A minibinder against a phage gp6-like head-tail connector protein

The binder covers a mostly helical surface of the gp6-like head-tail connector protein from Marinitoga. Acidic and amide side chains lie among hydrophobic patches there, and the target's C-terminal tail adds aromatic rings. Structures and binding outcomes alike are computational estimates, and none has been measured.

Target sequence: MVTIDNIKKIMPDEILDQLASDDVNTTDEVLQELIDNATNFINAIFLDFDENFKDEMIRNYVKKELYLNAGKIEEAQMIQESFNVAISQREKQKTSSAGKISYSSASQVFTNDELEKW

Starting binder: SPPLDNLKRRVRFISRNLGVSEEDIEEVLEKIEEAKSLRELANILMDYFASIPSISEKQAQFITDSLMLSFIRAMARQ

Modelled complex:
Amino acid sequence: MVTIDNIKKIMPDEILDQLASDDVNTTDEVLQELIDNATNFINAIFLDFDENFKDEMIRNYVKKELYLNAGKIEEAQMIQESFNVAISQREKQKTSSAGKISYSSASQVFTNDELEKW
Amino acid sequence: SPPLDNLKRRVRFISRNLGVSEEDIEEVLEKIEEAKSLRELANILMDYFASIPSISEKQAQFITDSLMLSFIRAMARQ
Repeated sequence: MVTIDNIKKIMPDEILDQLASDDVNTTDEVLQELIDNATNFINAIFLDFDENFKDEMIRNYVKKELYLNAGKIEEAQMIQESFNVAISQREKQKTSSAGKISYSSASQVFTNDELEKW
Repeated sequence: SPPLDNLKRRVRFISRNLGVSEEDIEEVLEKIEEAKSLRELANILMDYFASIPSISEKQAQFITDSLMLSFIRAMARQ
């Protein structure tokens, strides 16, 4: 399980405050929302993966979203690329319906079924 | 809606950090509020971010995909 403290262990508070700043929410509120979203996303896609792998992916996804929010697009893209490579390598080792998780790819286009639903 | 409110907050935050004027930010937030489908929403975001001078088309697609994925997952949790 990934917590705010887990993120603070890998990122200094000064950096987190800089990356998470907005006019409405505290740093912890931003972090908790990002953690909740990433946890939901990773758990929905990787039901049969070990918890250590999932926790690593959740932390990396949170970092990517923090850099993206701060307008640090190249940094976010680098983290997303590493994230996509790690998932692709695990998918090659699996016989599951891995194609459905391609939504996480930065270069993926949404399917017509998803685009027509709201 | 909470997912849409969060999306608008993120768009505002990213836009301010990219140096976009408040007038242009409020304009795109109105379009986001009025969107009636995921396709329309994705097109609004892509057109908006691609219009920002410091943002390449590839970067605009990356931002749009990231925001749309977060929005779709938040909608699914409701």

The binder's first helix meets the target around Asp23, Glu65 and Asn69, its third helix meets the tail, and its fourth runs from the target's Ile73 toward Phe41. Each candidate carries swaps in the binder and is compared with the reference, the best design so far.

With R10T/Q59H, predicted binding is greatly reduced. In the first helix, Arg10 forms a salt bridge with the target's Glu65 and a hydrogen bond with its Asn69, while Gln59 in the fourth rests against the target's Ile73. Threonine is short and uncharged, but the candidate cannot be placed reliably and either swap could be responsible.

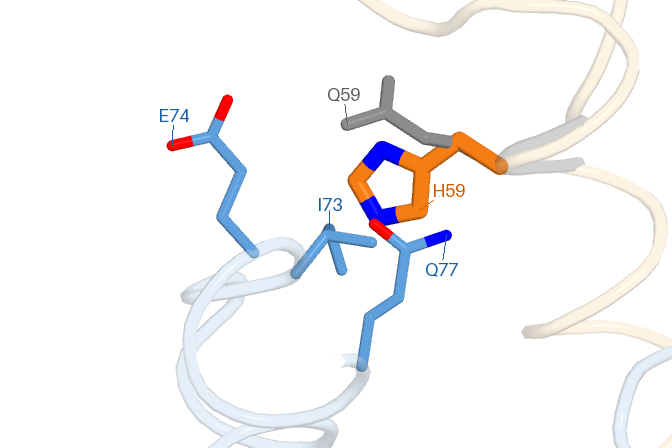
Q59H laid onto the reference pose, with the old side chain gray, the new one orange and the target's Ile73, Glu74 and Gln77 blue. Here and below, any dashes link polar atoms that lie close in one sampled model; the text counts only contacts that most of the models share.

F13S/K58E is expected to be a stronger binder and becomes the reference. Phe13 lies against the target's Ala20 to Asp22 loop and Asn69, whereas serine hydrogen-bonds to the Asn69 backbone. A bulky ring may sit poorly in this polar spot. Position 58 only grazes the target's Gln77 with either charge.

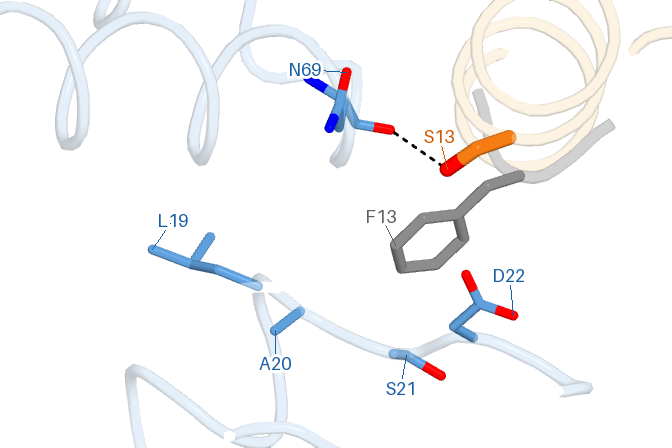
F13S beside the target's Ala20, Ser21, Asp22 and Asn69.

A35E/K36Y leaves predicted binding unchanged. Both loop residues give up faint contact with the target's Trp118. Some tail contacts of the binder's Arg39 and Phe71 also go while its Leu69 reaches the target's Phe110, possibly an even trade.

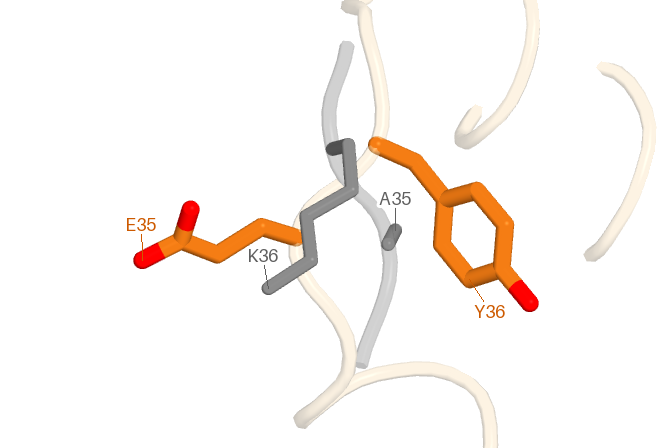
A35E/K36Y with the old binder laid onto the new pose and no target residue close enough to draw.

R9L/Q59R is far less likely to bind, by the model. In the reference, Arg9 only skims the target's Asp22 and Asn25, and Gln59 leans on its Ile73. The candidate has no dependable pose, and these modest contacts do not explain so large a loss.

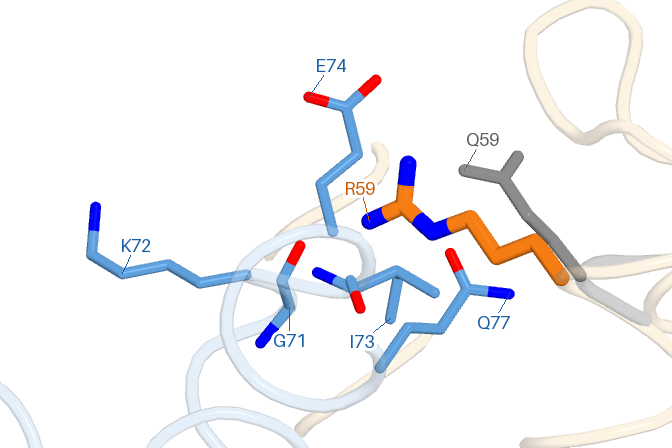
Q59R laid onto the reference pose near the target's Ile73, Glu74 and Gln77.

K36E/E58K is predicted to bind about as tightly as the reference. Despite reversed charges, these positions still just brush the target's Trp118 and Gln77, respectively. Since restoring Lys58 costs nothing evident here, the earlier gain probably comes from F13S.

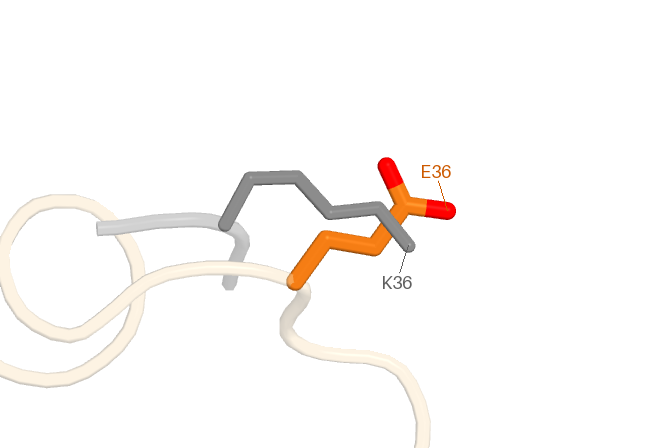
K36E, with no target residue close enough to draw.

A74M improves predicted binding and is carried forward. Alanine at this fourth-helix position makes no lasting contact, but the longer methionine just reaches the target's Glu33 and Asn37. The binder's Ser70 also gains a hydrogen bond to Asn37, suggesting that the helix settles better against this patch.

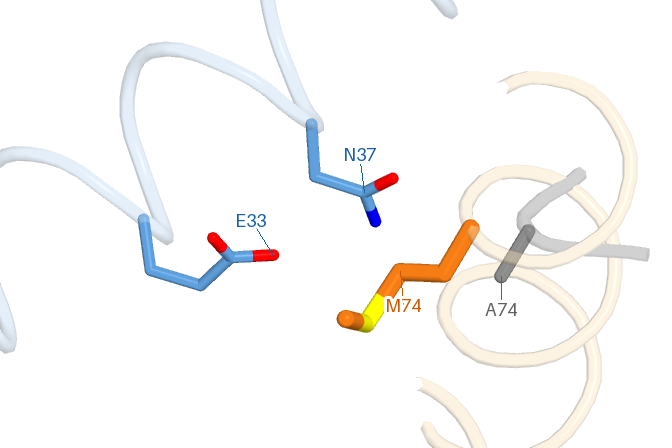
A74M near the target's Glu33 and Asn37.

For N17Y/M68I, predicted binding holds level. Tyr17 loses asparagine's hydrogen bond to the target's Asn69 backbone but lies against its Ala70 and Gly71. Ile68 meets the target's Phe110 as methionine does. A new salt bridge from the binder's Arg9 to the target's Asp22 may help offset the lost bond.

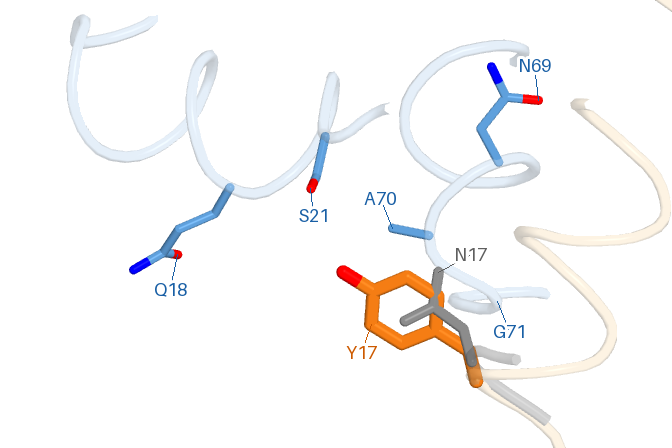
N17Y beside the target's Asn69, Ala70 and Gly71.

R77H is expected to be a weaker binder. Near the end of the fourth helix, Arg77 forms a salt bridge with the target's Asp36, hydrogen-bonds to its Asn37 and touches its Asn40. Histidine, shorter and mostly neutral, keeps only the Asn40 contact. The binder's Ser70 and Arg73 lose hydrogen bonds too, so arginine seems to support a wider polar network.

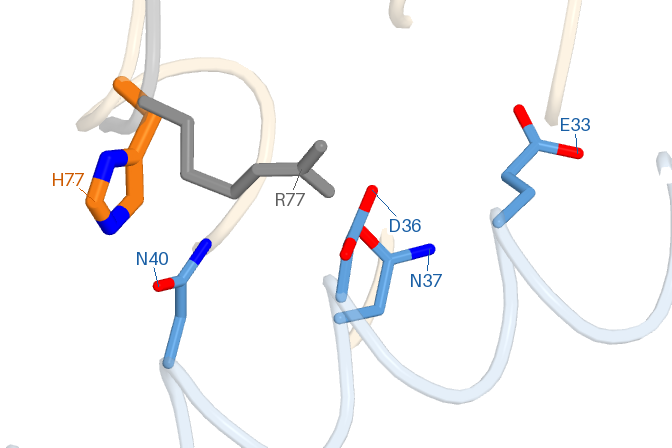
R77H facing the target's Asp36, Asn37 and Asn40.

R10K makes no appreciable difference to predicted binding. Lysine gives up arginine's links to the target's Glu65 and Asn69 and pairs with its Glu33 instead. With acids on either side, a long positive side chain apparently has a choice of partners.

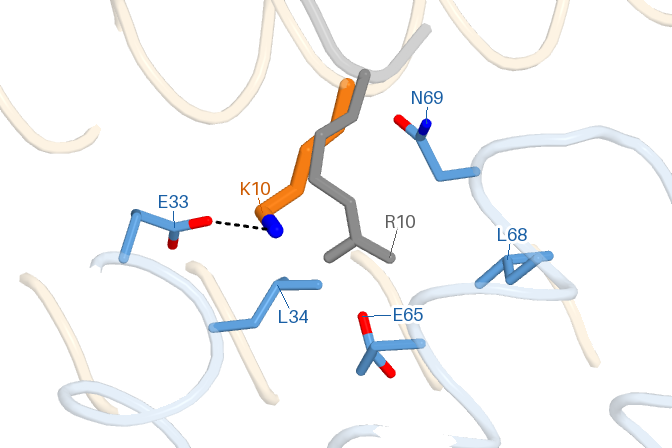
R10K among the target's Glu33, Glu65 and Asn69.

M75A/R77N is predicted to bind more weakly. Position 75 has no stable target contact before or after, whereas Asn77 loses the links to the target's Asp36 and Asn37 and scarcely reaches its Asn40. The binder's Ser70 and Arg73 again lose hydrogen bonds. The resemblance to R77H points to the missing arginine.

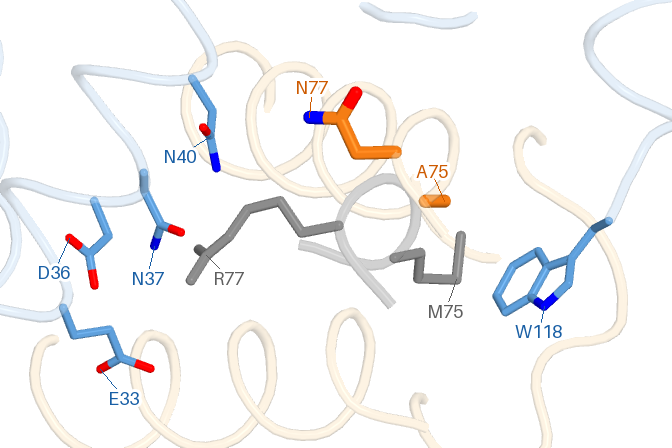
M75A/R77N with the target's Asp36, Asn37, Asn40 and Trp118.

N17R/R73N is more likely to bind, by the model, and becomes the reference. Arg17 stays against the target's Ala70 but shifts its hydrogen bond from the Asn69 backbone to that of Gln18. Asn73 keeps contact with the target's Phe41 and trades a bond to Asn40 for bonds to the backbone and side chain of Asn37. An amide can both donate and accept, which may suit this site, though the swaps' contributions cannot be separated.

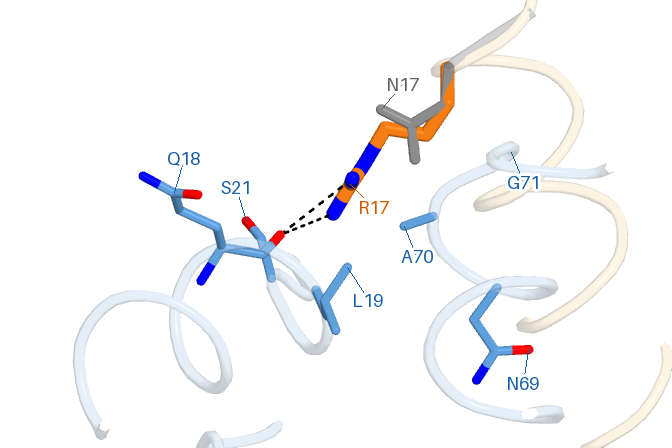
N17R near the target's Gln18, Asn69 and Ala70.

Predicted binding is essentially the same with R16V/S66K. Val16 abandons a salt bridge to the target's Asp23, and Lys66 exchanges a hydrogen bond with the target's Lys64 for contact with its Gln80. These polar links may be dispensable, or offset by rearranged packing around the target's Ile73.

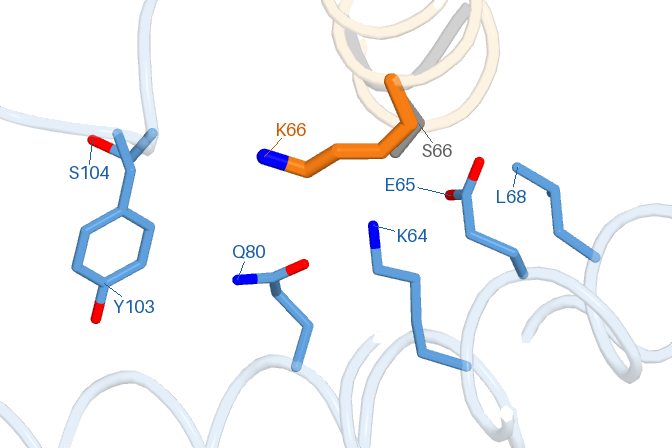
S66K near the target's Lys64 and Gln80.

A35I/I72M is expected to bind no more strongly or weakly. Ile35 rests on the target's Trp118 as alanine does, and Met72 keeps contact with its Phe110 while reaching Glu114. Both sites stay hydrophobic, which may be enough beside these rings.

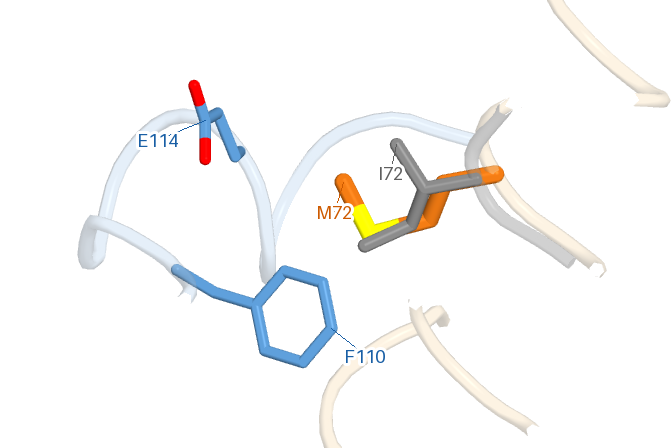
I72M beside the target's Phe110 and Glu114.

I14L/F62S is predicted to bind much more weakly. Ile14 sits against the target's Leu68 and Asn69, and the ring of Phe62 spans its Ile73, Ala76, Gln77 and Gln80. Serine could not cover that patch, a plausible cause, but no trustworthy pose emerges and the altered branching at 14 may also matter.

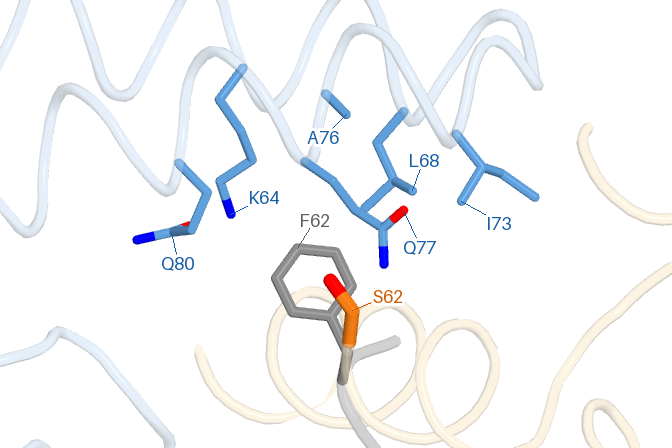
F62S at the target's Ile73, Ala76, Gln77 and Gln80.

S13L leaves predicted binding where it was. Leucine cannot make serine's hydrogen bond to the target's Asn69 backbone, and only skirts that residue, Ser21 and Asp22. The earlier gain may therefore owe more to removing phenylalanine than to adding the bond.

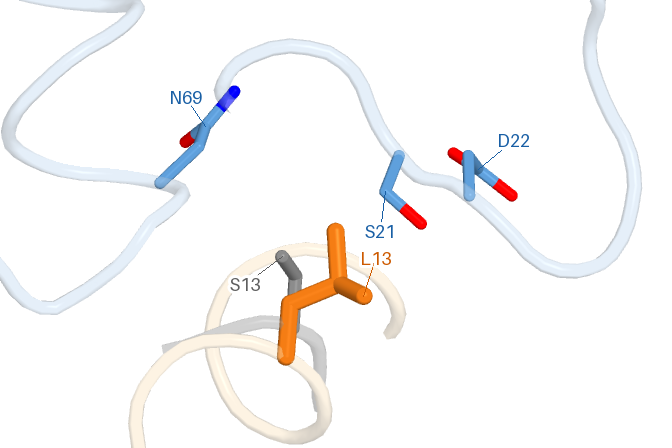
S13L near the target's Ser21, Asp22 and Asn69.

With K36M/S37V, the model finds binding about equally likely. Old and new side chains alike make only glancing contact with the target's tail, between Leu115 and Trp118. This loop seems too peripheral to profit from added hydrophobicity.

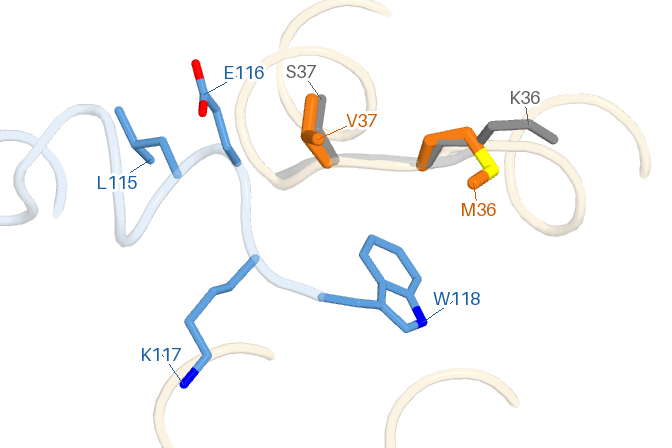
K36M/S37V alongside the target's Leu115 to Trp118.

R10N/F71E sharply reduces predicted binding. Asn10 retains the hydrogen bond to the target's Asn69 but loses the Glu65 salt bridge. Glu71 loses phenylalanine's contact with the target's Trp118 and puts a charge on a hydrophobic part of the fourth helix. Either change could be costly.

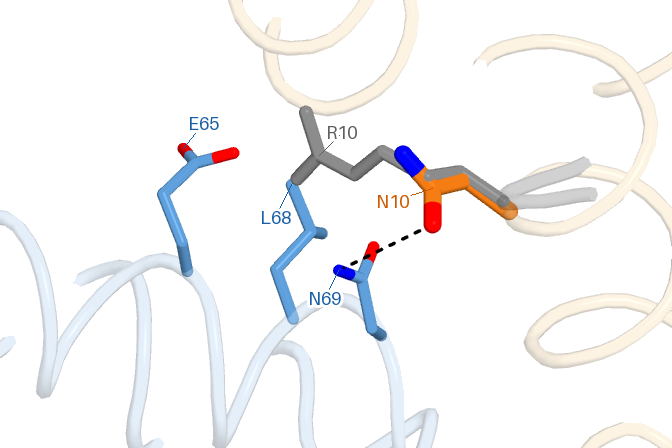
R10N near the target's Glu65, Leu68 and Asn69.

Q59R/N73L is expected to be a weaker binder. Arg59 keeps contact with the target's Ile73 and adds a salt bridge to its Glu74 and a hydrogen bond to its Gln77. Leu73 still meets the target's Phe41 but cannot hydrogen-bond to its Asn37, and the binder's Ser70 loses its bond there too. That loss may outweigh the new contacts, although every candidate altered at 59 fares worse.

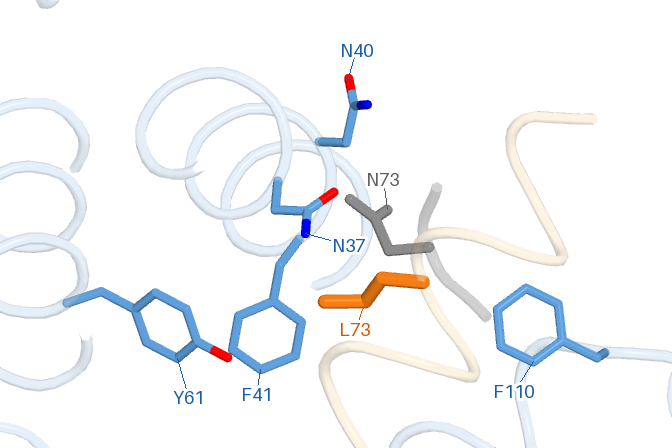
N73L beside the target's Asn37, Asn40 and Phe41.

The best design carries F13S/N17R/K58E/R73N/A74M. It is predicted to bind far more tightly than the starting binder, with a confidently modelled interface.

Final binder: SPPLDNLKRRVRSISRRLGVSEEDIEEVLEKIEEAKSLRELANILMDYFASIPSISEEQAQFITDSLMLSFINMMARQ

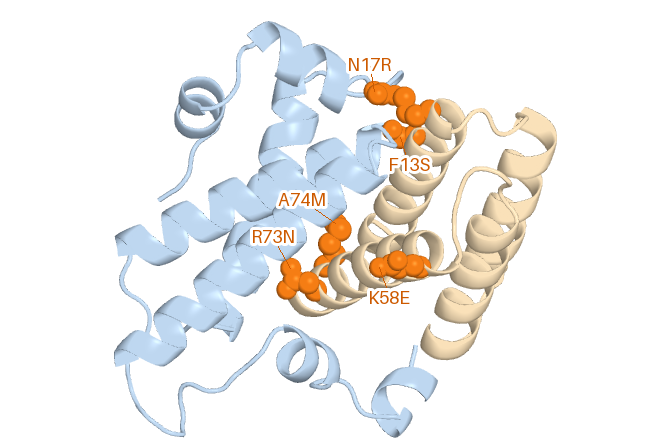
The final complex, with the target pale blue, the binder pale orange and side chains that differ from the start as orange spheres.

The predictions favor a binder that gathers polar partners around the target's Asp36 and Asn37, using Ser70, Asn73 and especially Arg77, with Met74 alongside. They also favor arginine or lysine at binder position 10, near the target's Glu33 and Glu65, and serine or leucine over phenylalanine at 13. Hydrophobic contact comes from the binder's Ile14, Phe62 and Ile63 around the target's Leu68 and Ile73, and from its Leu38, Leu41 and Phe71 at the target's Trp118, though none of these is tested alone.

The binder's loop at 35 to 37 and its position 58 appear tolerant. The clearest thing to avoid is a shorter, neutral residue at 77. On the less certain evidence of paired swaps, the predictions also disfavor losing the charge at 10, the rings at 62 and 71 or the hydrogen bonding at 73, and replacing Arg9 or Gln59.